# Holding a greasy, positively charged surface

How does a small helical protein grip a surface that is oily in one place and positively charged in the next? That is the problem posed by this ADF-H domain-containing protein, a member of a family best known for binding actin. Along one helix of the target, Val95, Met99 and Ala102 offer greasy contact, while Lys96 and Lys98 carry positive charge. Lys117 adds more charge on a nearby strand, and the flexible start of the chain, from Met1 to Ser3, lies at the edge.

The target's sequence: MSSGITPTDECVSLFNDMKLKHDRKWIIFKIDDKQIVKEREGDKDATYESFMAALKEVAENEPRYAVVDYHYKTEDGRPQDKLLFIAWSPDTCGVKPKMTYASSKDALLKKLNGVHKALQITESSDLDPKEIESQLK

The binder is a 92-residue miniprotein that meets this surface with two helices, called helix 1 and helix 2 below. It is our first reference.

The starting binder's sequence: SFFERILDEENLEEFRRVVGEILDELRREIKDIENTLSPEEQREDYEEYIEKLEIFLNILERAGVKDREFEELKRRIRETMERLRRLLRKLQ

Predicted starting complex, target first:
Amino acid sequence: MSSGITPTDECVSLFNDMKLKHDRKWIIFKIDDKQIVKEREGDKDATYESFMAALKEVAENEPRYAVVDYHYKTEDGRPQDKLLFIAWSPDTCGVKPKMTYASSKDALLKKLNGVHKALQITESSDLDPKEIESQLK
Amino acid sequence: SFFERILDEENLEEFRRVVGEILDELRREIKDIENTLSPEEQREDYEEYIEKLEIFLNILERAGVKDREFEELKRRIRETMERLRRLLRKLQ
Repeated sequence: MSSGITPTDECVSLFNDMKLKHDRKWIIFKIDDKQIVKEREGDKDATYESFMAALKEVAENEPRYAVVDYHYKTEDGRPQDKLLFIAWSPDTCGVKPKMTYASSKDALLKKLNGVHKALQITESSDLDPKEIESQLK
Repeated sequence: SFFERILDEENLEEFRRVVGEILDELRREIKDIENTLSPEEQREDYEEYIEKLEIFLNILERAGVKDREFEELKRRIRETMERLRRLLRKLQ
């Protein structure tokens, strides 16, 4: 099944580097014409808050995909790392971009081996760590 | 394997919800398009919408879920595609 929109080889390579080398904390992808491309990334020292800020800056009213190396502690204090895939689709974006991103999600996600959880998010409050962590446990 | 990862129970339920919301918005958008866009712009949008709706339908059909909510969603998709095809015919 194909929307005709495919990720570049760079998208997959950057994700694999993130997964295996831990050289960046997050990546934001966008659809540019008929390709999914990297738009922004956070280096190995980037915070989750920097991801939320970057997403607001580039996509306040537009959808995006993202991957995040999410670090948190469980309720009993154990450290955890989860590779999250986020489909960001704010309610304020138009229907055409929503359809384009919804129909193209599989083309990207199937190439990202090792994603622990895929999340569909429509409001910035759902990006808060409390809300993210509630979906992880 | 990749398809199964996308279509696990949580992701499939979220996909159903997202597509349902898109269909509601699309119904309103079509009325706006008829009143605001040139015939050529309308044709381009209707053709794109049909293409994307067909992808949604294929995803749902491959998932094989037979419950009432998923069958109703597929019916809504087909009705919307049929409406868009009628609109395209009026533009020629």

Structures and outcomes alike are computed here; no experiment has confirmed them. Each candidate changes the current reference, and replaces it only if it is predicted to bind better.

## 1. Methionine in place of Phe3

Phe3 sits near the start of the binder's helix 1, where it only grazes the target's Asp106. How is binding affected by putting methionine there?

Positively, by prediction, and the candidate becomes the new reference. Yet Met3 makes no lasting contact with the target, so the contacts do not explain the gain.

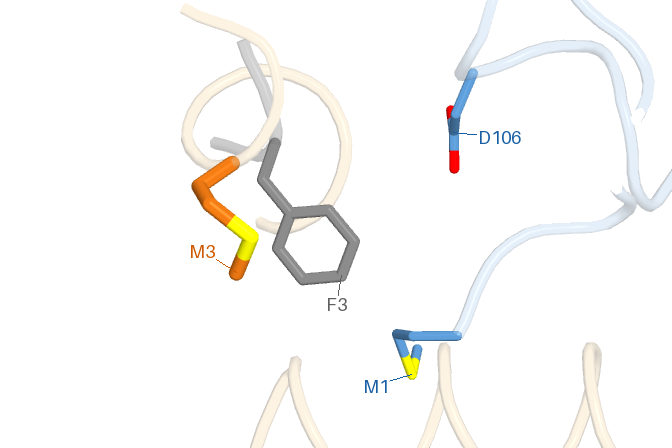
Methionine in place of the binder's Phe3, with the old side chain gray, the new one orange, and the target's Met1 and Asp106 blue. Dashes in these pictures mark polar contacts in a single prediction; a bond that most other predictions lack is treated as absent in the text.

## 2. Alanine in place of Val18, methionine in place of Leu53

Val18, on helix 1, rests against the target's Gln120. Leu53, on helix 2, covers the target's Met99. Should we prioritize this pair when choosing which binders to make?

No; predicted binding falls, and the reference stays. Met53 still covers Met99, but Ala18 only skims Gln120. The smaller side chain probably costs some contact, though the pair cannot tell us which substitution matters more.

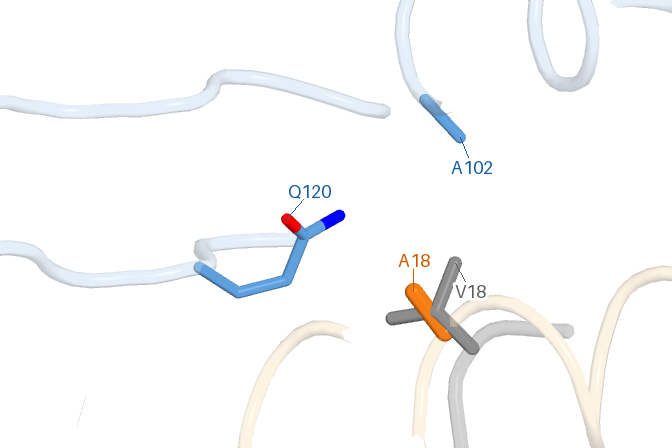
Alanine in place of the binder's Val18, near the target's Ala102 and Gln120.

## 3. Isoleucine in place of Glu29

Glu29, on helix 1, lies against the target's Val95. Is a greasy isoleucine harmful or helpful to the modelled complex?

Harmful, so the reference is kept. Ile29 still meets Val95, and the binder's Glu25 and Leu26 now touch it too, but Glu25 gives up its packing against the target's Lys98. Perhaps removing a negative charge near these lysines outweighs the extra greasy contact.

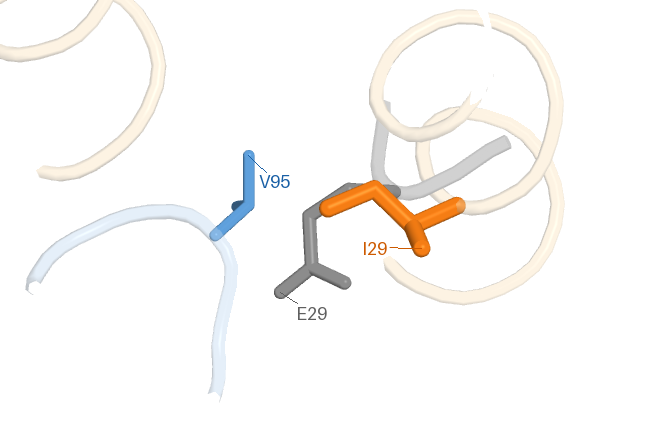
Isoleucine in place of the binder's Glu29, beside the target's Val95.

## 4. Tyrosine in place of Phe2, lysine in place of Glu14

Both positions are on helix 1. Phe2 touches the target's Asp106 and Lys110; Glu14 lies against its Gln120. How do the two substitutions affect binding?

Very negatively, the model says, and the reference stands. Tyr2 now meets Leu109 and Lys110, and Lys14 stays on Gln120. Meanwhile the binder's Glu10 loses its salt bridge to the target's Lys117, which Asp8 picks up instead. A positive side chain is a likely poor fit beside a lysine-rich surface, but the pair leaves the blame shared.

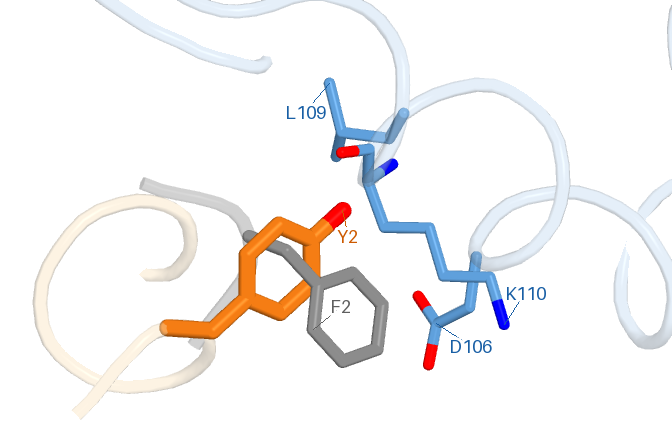
Tyrosine in place of the binder's Phe2, with the old binder laid onto the new pose and the target's Asp106, Leu109 and Lys110 shown.

## 5. Isoleucine in place of Glu25, threonine in place of Ile59

Glu25, on helix 1, packs against the target's Lys98 and forms a salt bridge with it. Ile59, on helix 2, just brushes Asp106. Is this pair worth prioritizing?

No, deprioritize it: binding is predicted to fall sharply, and the reference is unchanged. Ile25 touches Val95 and Lys98 but cannot pair with the lysine's charge, a probable part of the loss. Thr59 brushes Asp106 just as Ile59 did.

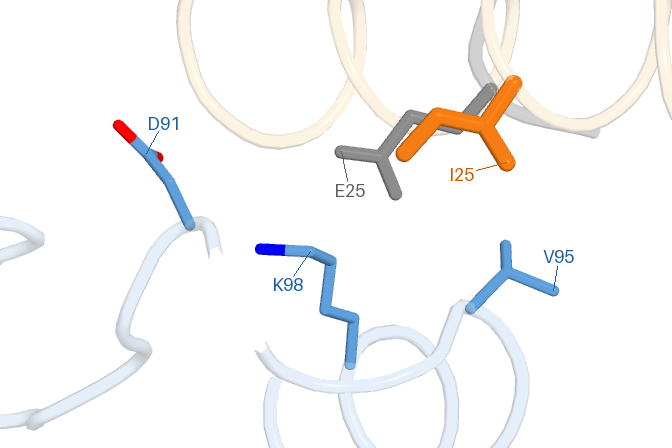
Isoleucine in place of the binder's Glu25, with the target's Asp91, Val95 and Lys98.

## 6. Tryptophan in place of Ile6, glutamine in place of Tyr49

Ile6, on helix 1, rests on the target's Asp106. Tyr49, on helix 2, spreads over Val95, Lys96 and Met99. Would the pair help the complex or harm it?

Harm it, and badly, according to the prediction; the reference remains. The model cannot place this binder reliably, so there are no new contacts to interpret. Losing an aromatic ring at 49 may contribute, but tryptophan at 6 could matter as much.

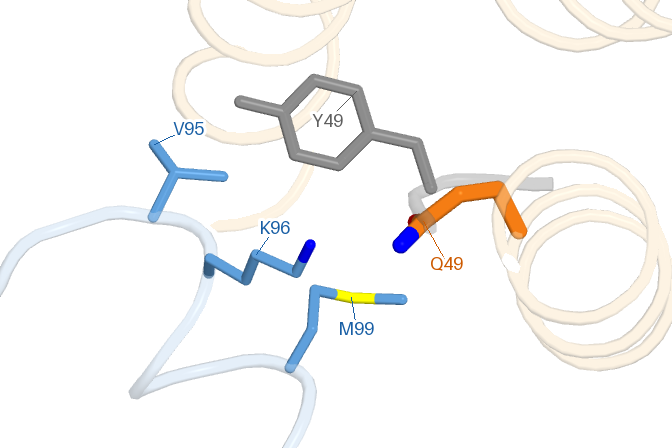
Glutamine in place of the binder's Tyr49, with the target's Val95, Lys96 and Met99.

## 7. Arginine in place of Leu53, serine in place of Asn58

Both residues are on helix 2. Leu53 covers the target's Met99, while Asn58 has no lasting contact in the reference. What happens to binding?

It drops steeply in the prediction, and the reference holds. Again no trustworthy placement emerges. A charged arginine is likely a poor match for greasy Met99, though serine's share is unknown.

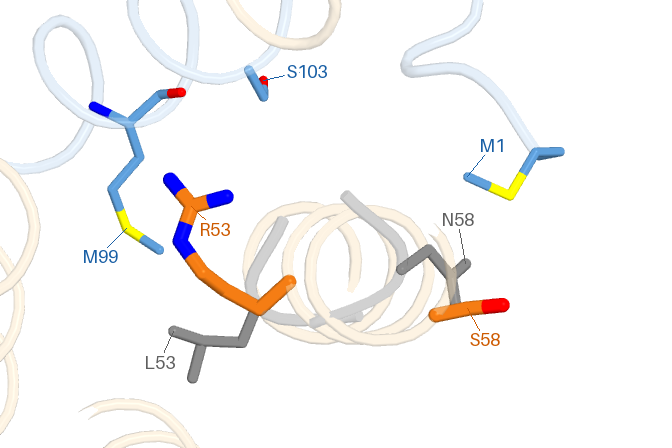
Arginine in place of the binder's Leu53 and serine in place of Asn58, laid onto the earlier design's pose, with the target's Met1, Met99 and Ser103.

## 8. Serine in place of Phe56

Phe56, on helix 2, fills the space against the target's Met99, Ala102 and Ser103. Should a binder with serine here move up our list?

No, move it well down: predicted binding falls a great deal, and the reference stays. Ser56 makes only light contact with Ser103. This substitution stands alone, so the inference is cleaner: a small polar side chain cannot replace the broad greasy ring.

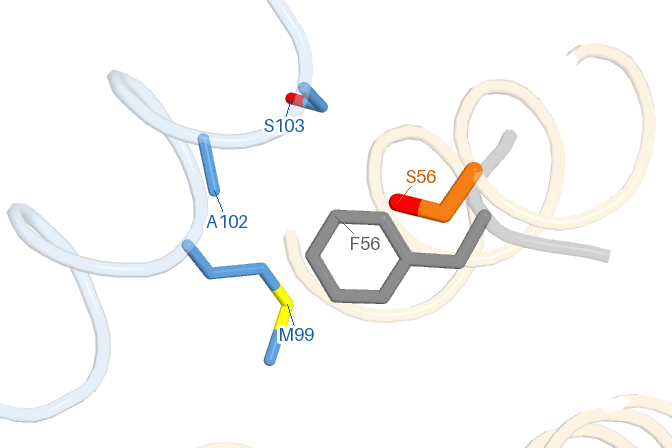
Serine in place of the binder's Phe56, with the target's Met99, Ala102 and Ser103.

## 9. Proline in place of Leu53

We return to Leu53 and its contact with the target's Met99, this time with nothing else altered. Is proline helpful or harmful?

Harmful, by a large predicted margin, so the reference is retained. Pro53 still touches Met99, so lost contact is not the answer. More likely, proline disturbs the helix that carries it.

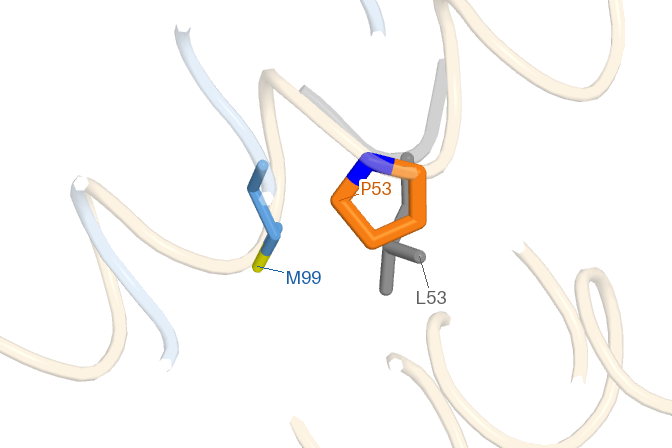
Proline in place of the binder's Leu53, beside the target's Met99.

## 10. Leucine in place of Phe15, glutamate in place of Asp45

Phe15, on helix 1, makes slight contact with the target's Ala102. Asp45, on helix 2, packs against Lys96 and forms a salt bridge with it. How is binding affected?

Negatively, in the computed ranking, and the reference does not move. Leu15 touches Ala102 as lightly as before. Glu45 keeps the salt bridge but loses the packing, perhaps because its side chain is longer. Neither substitution can be singled out.

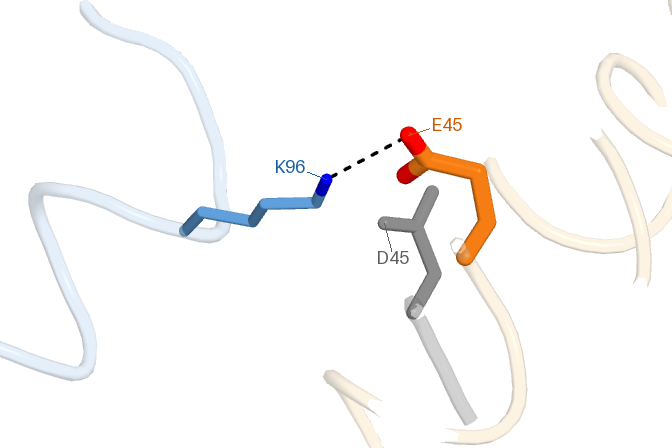
Glutamate in place of the binder's Asp45, beside the target's Lys96.

## 11. Leucine in place of Ile22, aspartate in place of Glu48

Ile22, on helix 1, covers the target's Lys98 and Met99. Glu48, on helix 2, packs against Lys96 and pairs with its charge. Is there a reason to prioritize this pair?

No particular reason: predicted binding is about the same, and the reference is kept. Leu22 holds both contacts. The shorter Asp48 barely meets Lys96 and loses the salt bridge, which suggests that this bridge is not essential.

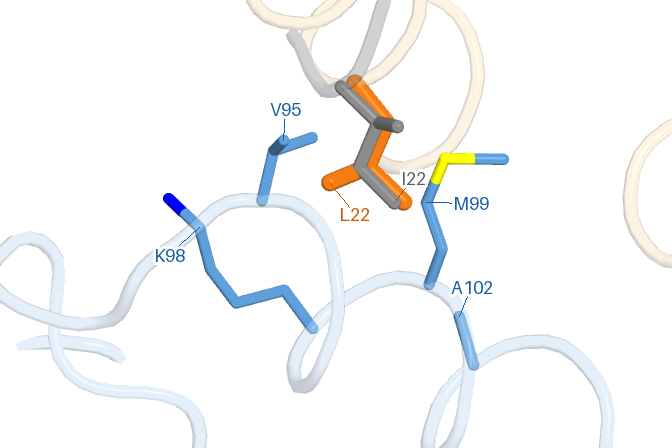
Leucine in place of the binder's Ile22, with the target's Val95, Lys98, Met99 and Ala102.

## 12. Tyrosine in place of Glu25, threonine in place of Lys52

Glu25 has its salt bridge with the target's Lys98; Lys52, on helix 2, lies along Met99 and Thr100. Do these substitutions help or harm the complex?

They harm it severely, by prediction, and the reference survives. The whole binder shifts. Tyr25 meets Val95 but not Lys98, and Thr52 keeps only Met99. As with isoleucine at 25, the charge pair is gone, a plausible but not isolated cause.

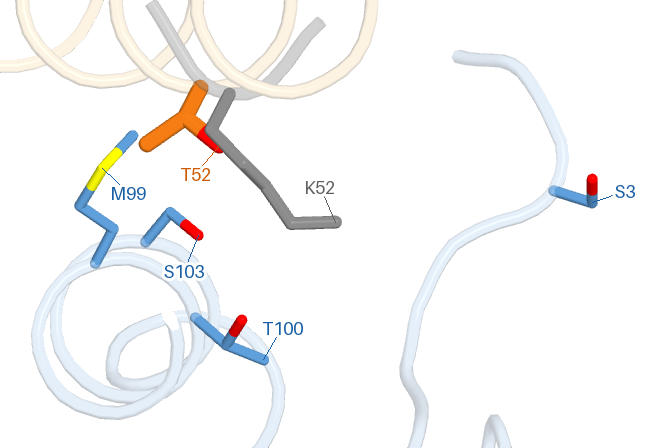
Threonine in place of the binder's Lys52, with the target's Ser3, Met99, Thr100 and Ser103.

## 13. Isoleucine in place of Asn58 and of Arg62

On helix 2, Asn58 has no lasting contact in the reference, while Arg62 rests on the target's Met1. What do two isoleucines do to binding?

They weaken it greatly, the model predicts, so the reference stands. Ile58 now touches Met1 and Ile62 does not: one contact is traded for another, which does not explain so large a drop.

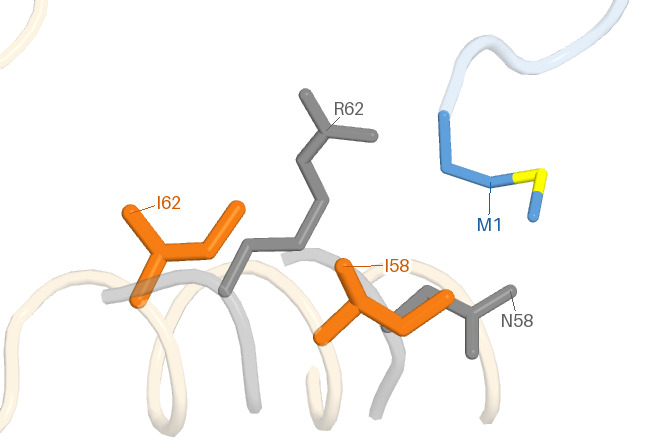
Isoleucine in place of the binder's Asn58 and Arg62, near the target's Met1.

## 14. Asparagine in place of Glu25, valine in place of Phe56

Glu25 pairs with the target's Lys98, and Phe56 covers Met99, Ala102 and Ser103. Should we favor this pair?

No; binding is predicted to fall, and the reference remains. Asn25 touches Val95 without the salt bridge, and Val56 keeps Ala102 and Ser103 but loses Met99. Lost charge and lost bulk are both reasonable suspects.

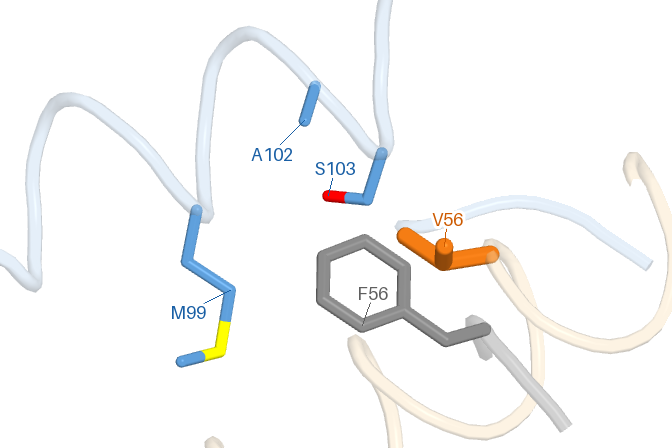
Valine in place of the binder's Phe56, with the target's Met99, Ala102 and Ser103.

## 15. Aspartate in place of Tyr49

Tyr49 spans the target's Val95, Lys96 and Met99. Aspartate could offer Lys96 a negative charge instead. Helpful or harmful?

Harmful, in the prediction, and the reference is unchanged. Asp49 does form a salt bridge with Lys96 and still touches Met99, but contact with Val95 disappears. The new charge pair probably does not repay the loss of the ring.

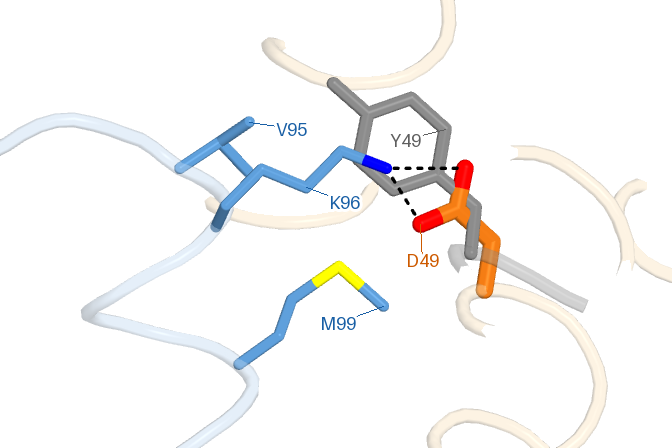
Aspartate in place of the binder's Tyr49, with the target's Val95, Lys96 and Met99.

## 16. Tryptophan in place of Glu10, methionine in place of Lys52

Glu10, on helix 1, forms a salt bridge with the target's Lys117. Lys52 lies along Met99 and Thr100. How does binding respond?

Negatively, as modelled, so the reference stays. Trp10 spreads over Lys117, Ala118 and Leu119, and Met52 keeps both of its predecessor's contacts. More surface is covered at 10, but the charge pair is lost, which may be the cost.

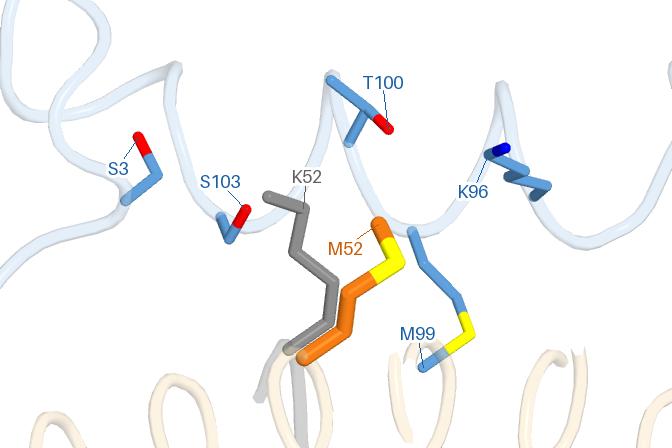
Methionine in place of the binder's Lys52, with the target's Ser3, Lys96, Met99, Thr100 and Ser103.

## 17. Glutamine in place of Glu14, valine in place of Ile55

Glu14 lies against the target's Gln120. Ile55, on helix 2, touches Ser2, Ser3 and Ser103. Does this pair deserve priority?

Yes, prioritize it: predicted binding rises, and the pair enters the reference. Gln14 now hydrogen-bonds to Lys105 and to the backbone of Ala118, while Val55 keeps Ser3 and Ser103. Glutamine's neutral, polar side chain seems well suited here, though valine may share the credit.

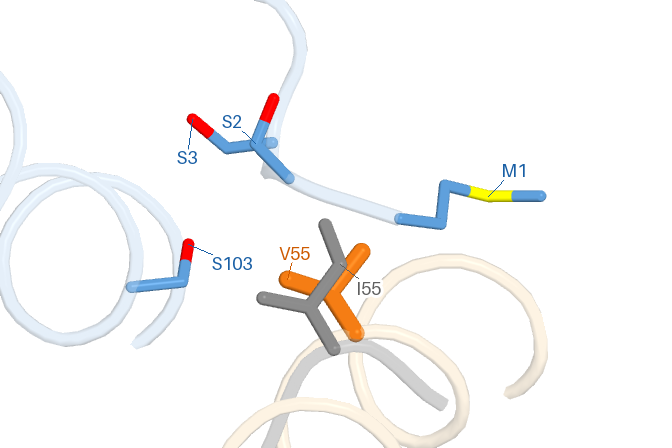
Valine in place of the binder's Ile55, with the target's Met1, Ser2, Ser3 and Ser103.

## 18. Phenylalanine in place of Glu48 and of Tyr49

These neighbors are on helix 2. Glu48 packs against the target's Lys96 and forms a salt bridge with it; Tyr49 touches Lys96 and Met99. Is a double phenylalanine harmful or helpful?

Helpful, by prediction, and both substitutions join the reference. Phe48 stays on Lys96 without the salt bridge, and Phe49 reaches Val95 as well as Lys96 and Met99. Greasy aromatic rings plausibly suit this mixed patch, but the pair does not divide the gain.

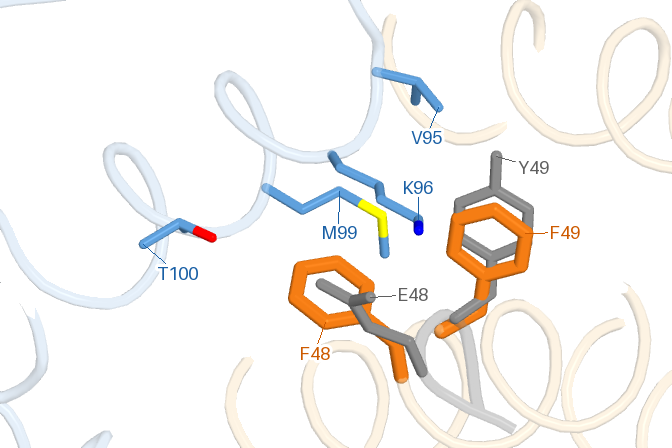
Phenylalanine in place of the binder's Glu48 and Tyr49, with the target's Val95, Lys96, Met99 and Thr100.

## 19. Glutamate in place of Asp45, tyrosine in place of Leu53

Asp45 packs against the target's Lys96 and pairs with its charge, and Leu53 covers Met99. How does this pair affect binding?

Negatively, the model says, and the reference is kept. Glu45 and Tyr53 preserve those contacts, while the binder's Lys52 loses Thr100. That is a thin explanation, so the cause stays open.

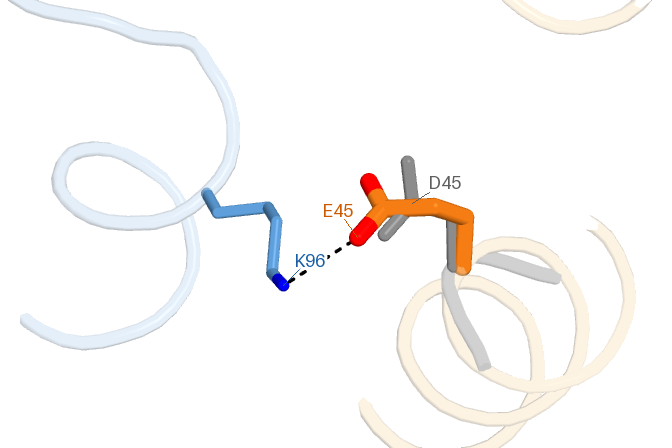
Glutamate in place of the binder's Asp45, beside the target's Lys96.

## Where does this leave us?

The best design overall is the reference set by the double phenylalanine. It carries Met3, Gln14, Phe48, Phe49 and Val55, and is predicted to bind far better than the starting binder.

The final binder's sequence: SFMERILDEENLEQFRRVVGEILDELRREIKDIENTLSPEEQREDYEFFIEKLEVFLNILERAGVKDREFEELKRRIRETMERLRRLLRKLQ

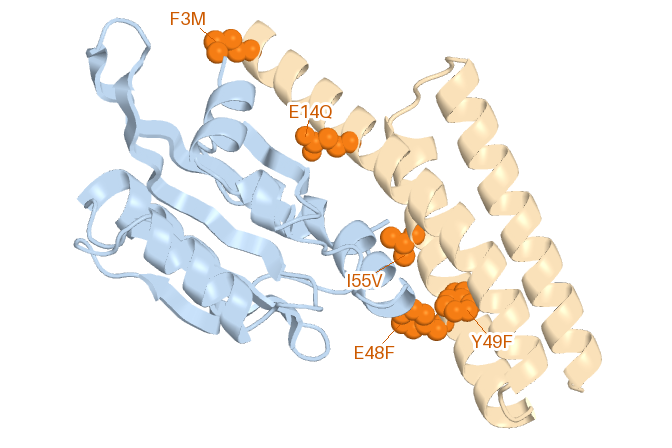
The whole final complex, with the target pale blue, the binder pale orange, and the side chains that differ from the start shown as orange spheres.

## What does this target want from a binder?

The predictions favor a greasy center on helix 2. Position 56 wants a large aromatic ring against the target's Met99, Ala102 and Ser103: serine alone is costly, and valine appears in a weaker pair. Position 53 favors leucine over Met99; proline alone does badly, and methionine, arginine and tyrosine all appear in losing pairs. Position 49 favors an aromatic ring across Val95, Lys96 and Met99, and aspartate there is worse even with a salt bridge.

Around that center, they favor negative charge facing the lysines. Every candidate without Glu25, the partner of Lys98, ranks lower, as does the one without Glu10, the partner of Lys117, though always with a second substitution present. Asp45 looks better kept than lengthened, with the same doubt. Glu29 is better kept than made greasy. Position 48 is more forgiving: it tolerates losing its salt bridge, and phenylalanine there belongs to a winning pair.

At position 14, neutral glutamine is part of an improvement and lysine part of a large loss. At position 55, compact valine is acceptable.

What should be avoided? Small or charged side chains over Met99, proline within helix 2, and trades of a well-placed charge for grease alone. And some results, such as the gain from Met3, have no visible explanation in the contacts, so they are better remembered as observations than as rules.